The target was gluconokinase.

Target sequence: MKSGQSFILMGVSSTGKTTIGSEVARRLGIKLIDGDDLHPRANILKMSQGQPLNDQDRFPWLERINDAAFSLEQKNEVGIIVCSALKKKYRDQIRQGNRNVKFIHLHGSFELILERMKKRKGHFMKTEMLKSQFDTLEIPQEDEPDVISIDISGSFEDVVQLCVQAIKAYL

Starting binder sequence: QDPYLSKIELFLMLEDISDEYDISFIIIKKEFKKFLKDNGLSKSNVTMKDFKKFLKKLAKKFGIDLEEILEFAKDLYEFIKDYMQ

Folding the sequences together gives this model.
């Protein structure tokens, strides 16, 4: 009997990750776990004070994401776990000790995402935040064959369908 | 009579507001859940008028210019309607 399967929905901000993930999970009848809901108390308090998290803060959070993937595996369940997972070391921490983890990278170029941000609000005040996200992103390479890249250039429906089809290919 | 926002439209708007104003999505969802409870609403019966009322409360809490956030939300809703097609 095959163990359960986790799909880590990753990528930079401003791509609608959580909303896309929720709709994909609903259509497939599988679990959605919002990785942000797994932050320990200390991280929630820090974020509520407007302070950015560092890697020392992320370590216990990523352990909880790893545990969620392990729980799905042990229960023979399939689920989507939303987590930006921008660095390879974060992805490696999620993989550690788990057998059935895949990553789905909602990927668009910096220019595409910036263009969408401009259309939404008619100004470009938050370009630095997007640059920071892309500077942090370590784009998965050939040494991460468990990552599926999904182009976000289409409509909401297009992206959801691409995710649904990609997940169905592994179920 | 103001139509109800779909759940997808609503959550896309909340997610984009979280990104635009650098307020964690955990915090935004918490505030919105509290707003729904305080006003006897569910996710399925929120109008744009209700959503603007939420934004007024959010702006006060986080020191956001009210006129700015309402204008952003109007532009965002127009974009989302197009994106959903």
């Amino acid at each position: 009997m095959k163990s359960g399967q986790s799909f880590i929905l990753m990528g930079v901000s401003s791509t609608g990750k959580t909303t896309i993930g929720s709709e994909v999970a609903r259509r497939l009848g599988i679990k959605l776990i919002d990785g942000d809901d797994l932050h320990p108390r200390a991280n929630i308090l820090k974020m509520s004070q407007g302070q950015p998290l560092n890697d020392q803060d992320r370590f216990p959070w990523l352990e909880r994401i790893n545990d969620a993937a392990f729980s799905l595996e042990q229960k023979n369940e399939v689920g989507i776990i939303v987590c930006s997972a921008l660095k390879k070391k974060y992805r490696d921490q999620i993989r550690q000790g788990n057998r059935n983890v895949k990553f789905i990278h909602l990927h668009g170029s910096f220019e595409l995402i910036l263009e969408r941000m401009k259309k939404r609000k008619g100004h470009f005040m938050k370009t630095e935040m997007l640059k920071s996200q892309f500077d942090t992103l370590e784009i998965p390479q050939e040494d991460e064959p468990d990552v599926i890249s999904i182009d976000i250039s289409g409509s909401f429906e297009d992206v959801v369908q691409l995710c649904v089809q990609a997940i169905k290919a592994y179920l | 009579q103001d139509p109800y926002l779909s759940k997808i439209e609503l959550f896309l708007m909340l997610e984009d507001i979280s990104d635009e104003y650098d307020i964690s999505f955990i915090i935004i969802k918490k505030e919105f859940k509290k707003f729904l409870k305080d006003n006897g609403l569910s996710k399925s019966n929120v109008t744009m008028k209700d959503f603007k009322k939420f934004l007024k409360k959010l702006a006060k809490k986080f020191g956001i210019d009210l006129e700015e956030i309402l204008e952003f939300a109007k532009d965002l809703y127009e974009f989302i309607k197009d994106y959903m097609q």

All structures and changes in binding described here were predicted by computation, and none was confirmed by measurement.

The first design altered the binder by swapping Gln85 to Met, and its predicted grip on the target stayed about the same. Either side chain, at the binder's tip, only grazed target Ser155. Binder Phe72 lost its contact with target Lys121 at no evident cost. The starting sequence remained the baseline.

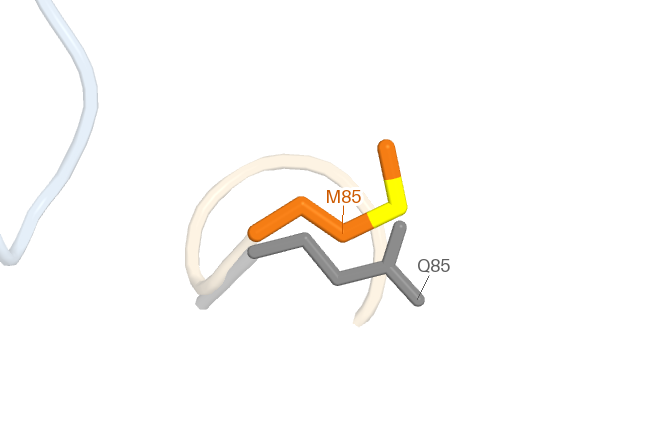
Gln85 to Met, with the old side chain gray and the new one orange; target residues, blue in close-ups, are too distant to appear here. Throughout, dashed lines are the polar contacts of just the one model drawn; the text counts only contacts that most of the models share.

Swapping Tyr83 to Ala lowered predicted affinity. In helix 4 of the binder, the tyrosine had rested against target Ser155 and Phe156 and shared a backbone hydrogen bond with Phe156. With alanine, the binder could not be placed reliably. Alanine retains the backbone groups, so the ring had probably helped hold them in position. The swap was dropped.

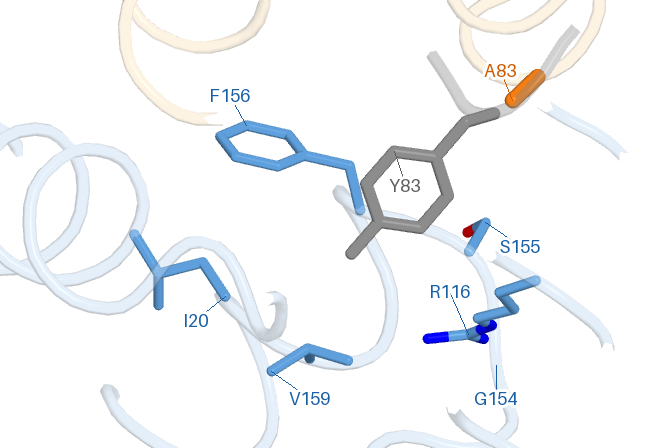
Tyr83 to Ala, laid onto the baseline's pose, near target Ser155 and Phe156.

The design pairing Ser24 to Trp with Asp75 to Gln was predicted to be affinity-lowering. Binder Ser24, in a loop, had brushed target Met47, while Asp75 in helix 4 had just reached target Arg120 and Lys121. No trustworthy complex emerged. Crowding by tryptophan or the loss of a negative charge near basic residues could have been responsible, and neither swap was kept.

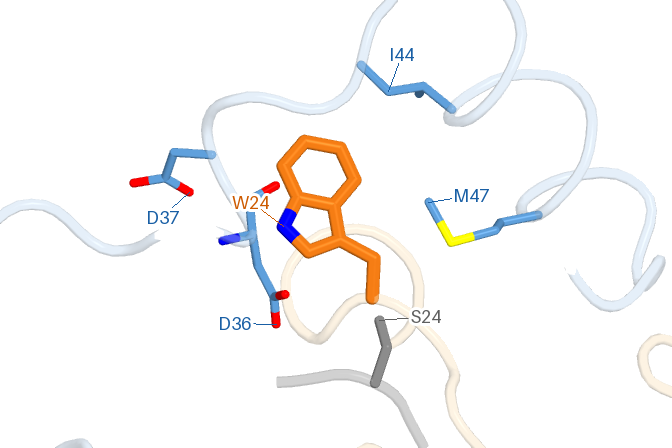
Ser24 to Trp, with target Asp36, Asp37, Ile44 and Met47.

The binder was next modified through Glu20 to Phe and Phe72 to Tyr, and its computed affinity rose. Glu20 in helix 1 had formed a salt bridge with target Lys121 and a backbone hydrogen bond to Lys126. Phenylalanine gave up those bonds but still lay against both lysines and also reached target Phe124. In helix 4, Tyr72 kept the packing on target Lys121, added a hydrogen bond to it and touched Arg120. Broader packing may have outweighed the lost salt bridge, though neither swap was tested alone. Both entered the baseline.

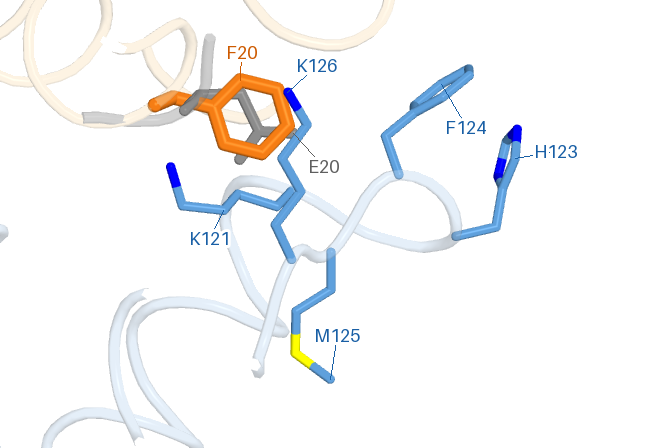
Glu20 to Phe, with target Lys121, Phe124 and Lys126.

The prediction for Asp16 to Asn with Tyr83 to Thr was a large loss in affinity. Asp16 in helix 1 had formed salt bridges with target Arg120 and Lys121, and Tyr83 had supplied the ring against target Phe156. With both charge and ring removed, the binder's position became uncertain. The baseline was unchanged.

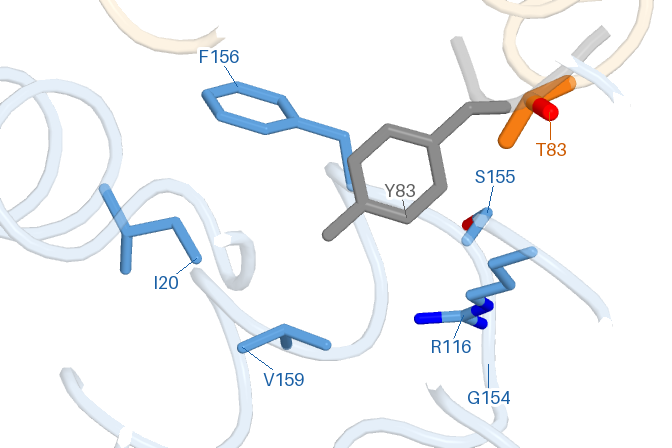
Tyr83 to Thr, laid onto the baseline's pose, near target Ser155 and Phe156.

Lys30 to Ile together with Phe62 to Met appeared to improve modelled binding. Neither position, in helices 2 and 3 respectively, touched the target consistently before or after. Elsewhere, binder Phe25 gained a backbone hydrogen bond to target Asp36, and binder Met84 lost contact with target Phe156. These contacts did not clearly explain the gain. Both swaps were carried forward.

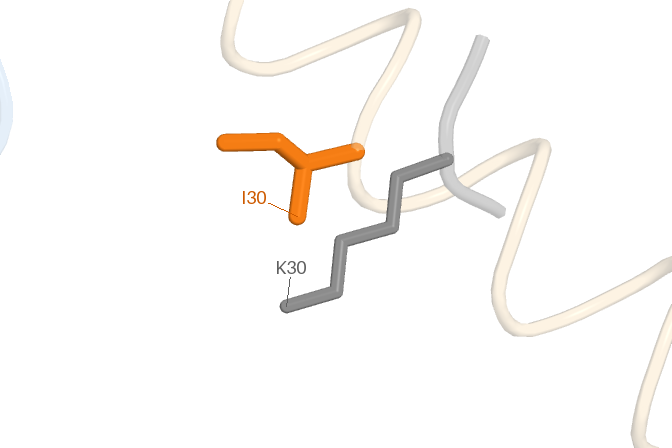
Lys30 to Ile, with no target residue near enough to be drawn.

Swapping Glu15 to Asn and Asp16 to Trp greatly loosened the binder's predicted grip. Glu15 in helix 1 had hydrogen-bonded to the backbone of target Lys17, Thr18 and Thr19, and to both threonine side chains. Backbone NH groups at the start of a helix, as here, suit a carboxylate well. Asparagine is shorter and neutral, while tryptophan could not replace Asp16's salt bridge to target Arg120. The design had no dependable binding arrangement and was set aside.

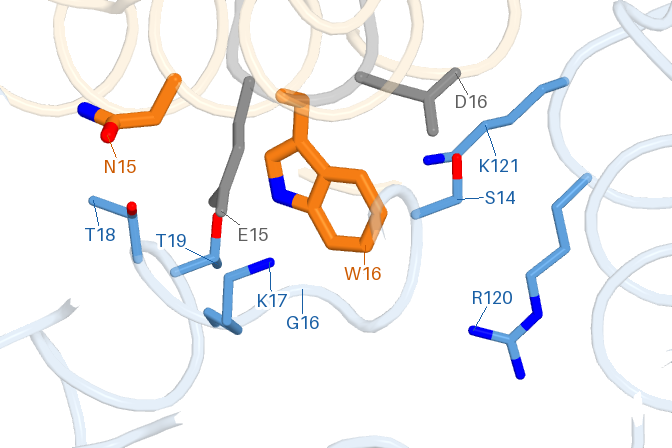
Glu15 to Asn and Asp16 to Trp, with target Lys17, Thr18, Thr19 and Arg120.

Glu15 to Gln, combined with Ser24 to Tyr, sharply lowered predicted affinity. Glutamine has glutamate's reach without its charge, which plausibly weakened the bonds to the target backbone. However, binder Ser24 by then hydrogen-bonded to target Asp36 and lay against Met47, so a bulky tyrosine could also have hurt. The complex was too uncertain to tell these causes apart, and the baseline stood.

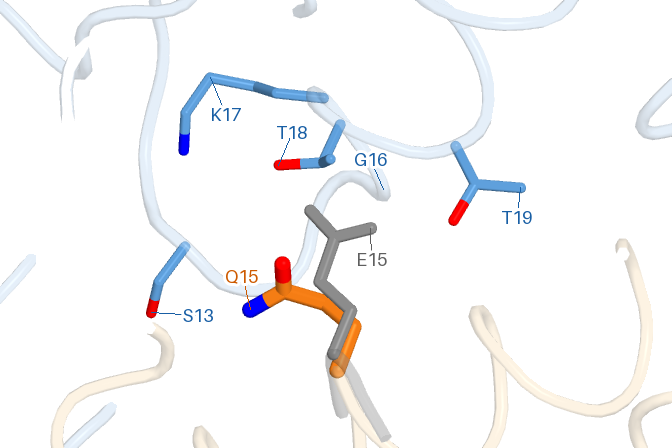
Glu15 to Gln, with target Gly16, Lys17, Thr18 and Thr19.

The design carrying Ile8 to Thr and Tyr83 to Gly was computed to be strongly affinity-lowering. Ile8 in helix 1 and Tyr83 had both leaned on target Phe156, and the altered binder found no convincing placement. Stripping nonpolar surface from around that ring was a likely cause, and glycine may also have frayed helix 4. Both swaps were discarded.

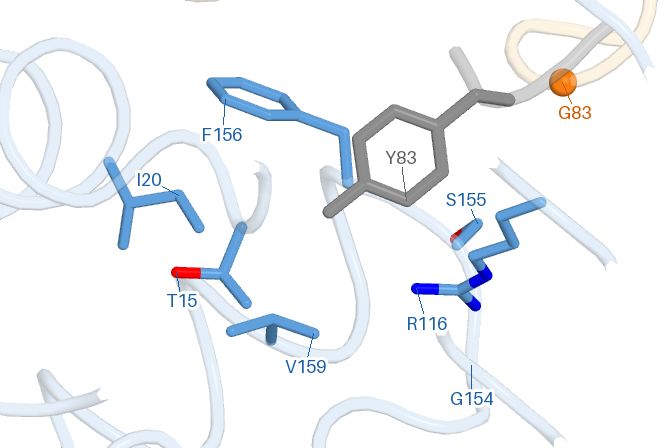
Tyr83 to Gly, laid onto the baseline's pose, near target Ser155 and Phe156.

When the binder was modified through Asp16 to Asn alone, its expected affinity fell. The salt bridge with target Arg120 became a hydrogen bond, and binder Phe79 lost its contact with the same arginine. Because the two side chains are nearly equal in size, the comparison suggested that the charge itself mattered. Asp16 stayed.

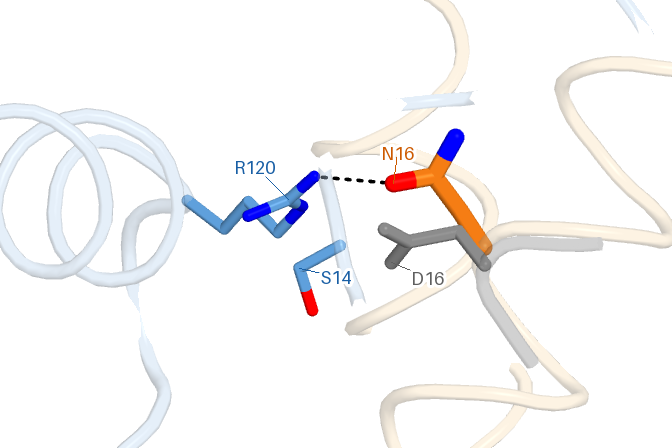
Asp16 to Asn, with target Ser14 and Arg120.

For Phe11 to Met, the prediction was a gain in affinity. This helix 1 position kept its backbone hydrogen bond to target Thr19, and methionine added packing against that threonine. A flexible chain may have settled where the rigid ring could not. Met11 joined the baseline.

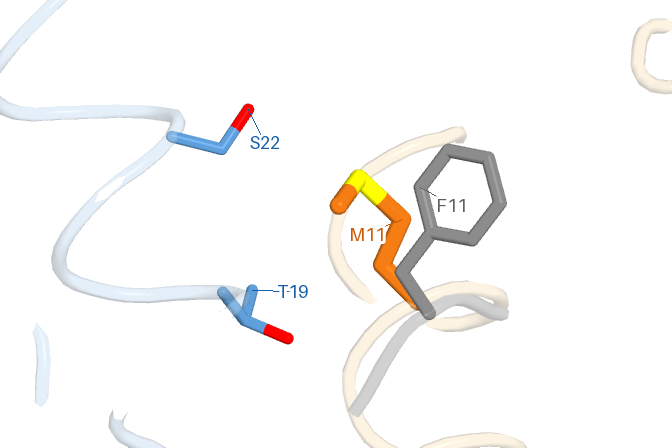
Phe11 to Met, with target Thr19 and Ser22.

Phe25 to Asn appeared to impair modelled binding. The ring, in helix 2, had covered target Thr18. Asparagine lost that contact, although it kept the backbone hydrogen bond to target Asp36, pressed against that residue and added a hydrogen bond to Asp34. Polar groups must shed water to pair up, so the new bond probably did not repay the lost packing. Phe25 was retained.

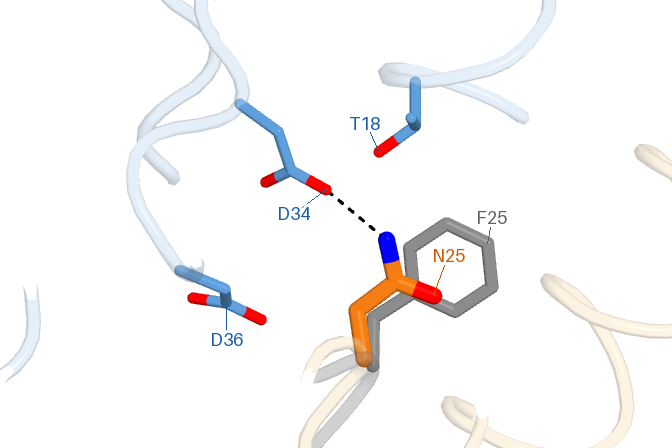
Phe25 to Asn, with target Thr18, Asp34 and Asp36.

The binder was then altered by Leu76 to Asn and Phe79 to Glu, and its predicted grip loosened. In helix 4, Leu76 had touched target Arg120, and Phe79 had spread across Arg116, Lys119 and Arg120. Asn76 made no lasting contact, and Glu79 only skimmed Arg116. Packing also disappeared between binder Leu12 and target Phe156, and between binder Asp16 and target Arg120. Despite its positive charge, this patch seemed to favor nonpolar partners for the long carbon stems of its side chains. Neither swap was adopted.

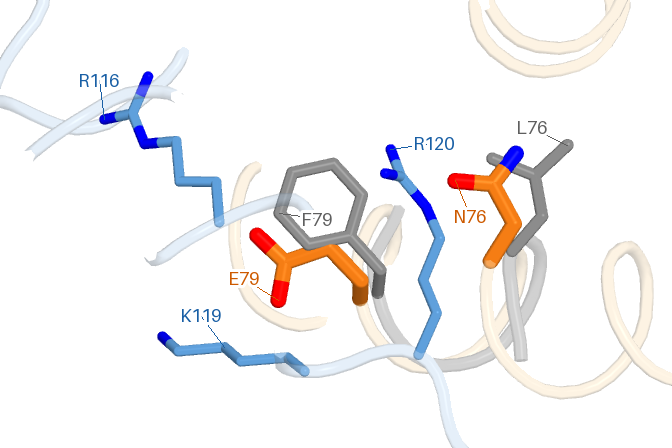
Leu76 to Asn and Phe79 to Glu, with target Arg116, Lys119 and Arg120.

Leu12 to Gln with Leu76 to Gln greatly reduced computed affinity. Leu12 in helix 1 had sat against target Thr19 and Phe156, whereas Gln12 lay against Arg120. Gln76 made only glancing contact with target Arg120 and Lys121. Binder Asp75 lost target Arg120, and binder Phe79 lost target Arg116 and Lys119. New contacts from binder Met11 to target Thr18 and from binder Phe20 to target Met125 did not compensate. The leucines may have supported their neighbors' packing as well as their own, and both were kept.

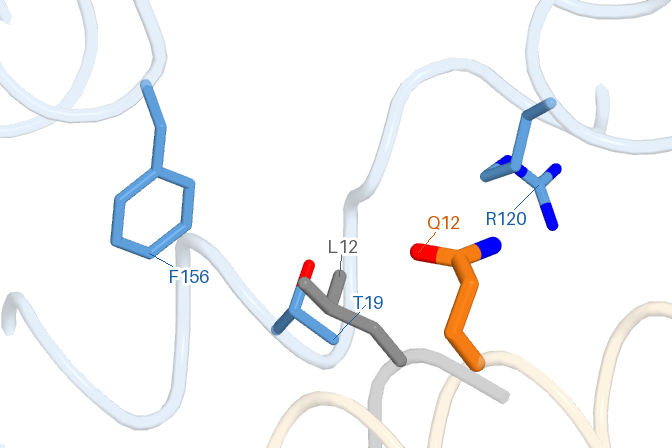
Leu12 to Gln, with target Thr19, Arg120 and Phe156.

The design with Leu12 to Tyr was predicted to be affinity-enhancing. Tyrosine gave up target Phe156 but stayed against Thr19, reached Gly16 and gained a backbone hydrogen bond to Thr19. Binder Met84 regained target Phe156, and binder Glu71 met target Phe124. The ring may have fitted the surface around Gly16 and Thr19, which glutamine had failed to cover. Tyr12 entered the baseline.

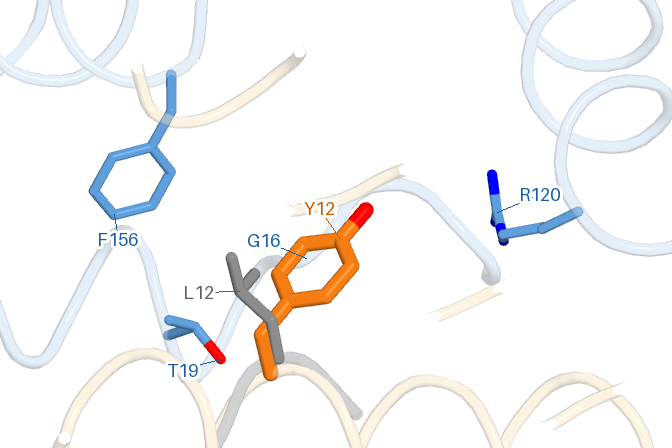
Leu12 to Tyr, with target Gly16, Thr19, Arg120 and Phe156.

That design ranked best overall, with far better predicted binding than the start and a confidently modelled interface. It carried Phe11 to Met, Leu12 to Tyr, Glu20 to Phe, Lys30 to Ile, Phe62 to Met and Phe72 to Tyr.

Final binder sequence: QDPYLSKIELMYMLEDISDFYDISFIIIKIEFKKFLKDNGLSKSNVTMKDFKKFLKKLAKKMGIDLEEILEYAKDLYEFIKDYMQ

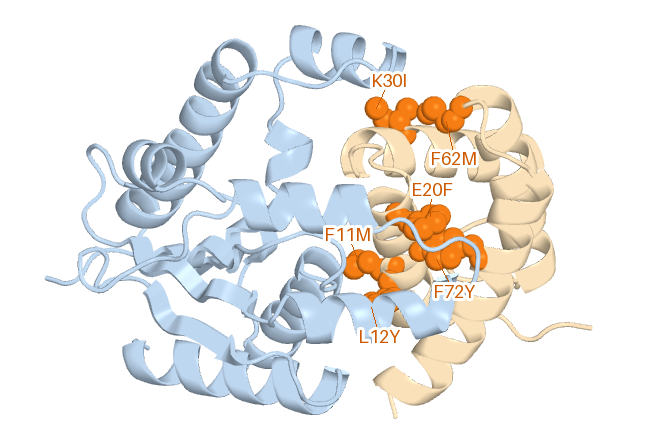
The whole final complex, with the target pale blue, the binder pale orange and the side chains that differ from the start as orange spheres.

The predictions favored a binder with well-placed acids surrounded by nonpolar packing. Binder Glu15 faced the target backbone from Lys17 to Thr19, and binder Asp16 paired with target Arg120. Designs that neutralized either fared worse, although only Asp16 was tested alone. Nearby, target Gly16, Thr18 and Thr19 were best served by flexible Met11 and aromatic Tyr12 and Phe25.

At target Phe156, the predictions favored the ring of binder Tyr83, accompanied by Ile8 and Met84. Along the target's basic stretch from Arg116 to Lys121, they favored Leu76 with Phe79 and Phe20 with Tyr72, each supported only by combined swaps. Binder Ile30 and Met62 helped as a pair without steady target contact. The changes to avoid, by these predictions, were neutralizing the two acids, shrinking Tyr83, trading nonpolar packing for amides or acids, and possibly putting a bulky ring in place of Ser24.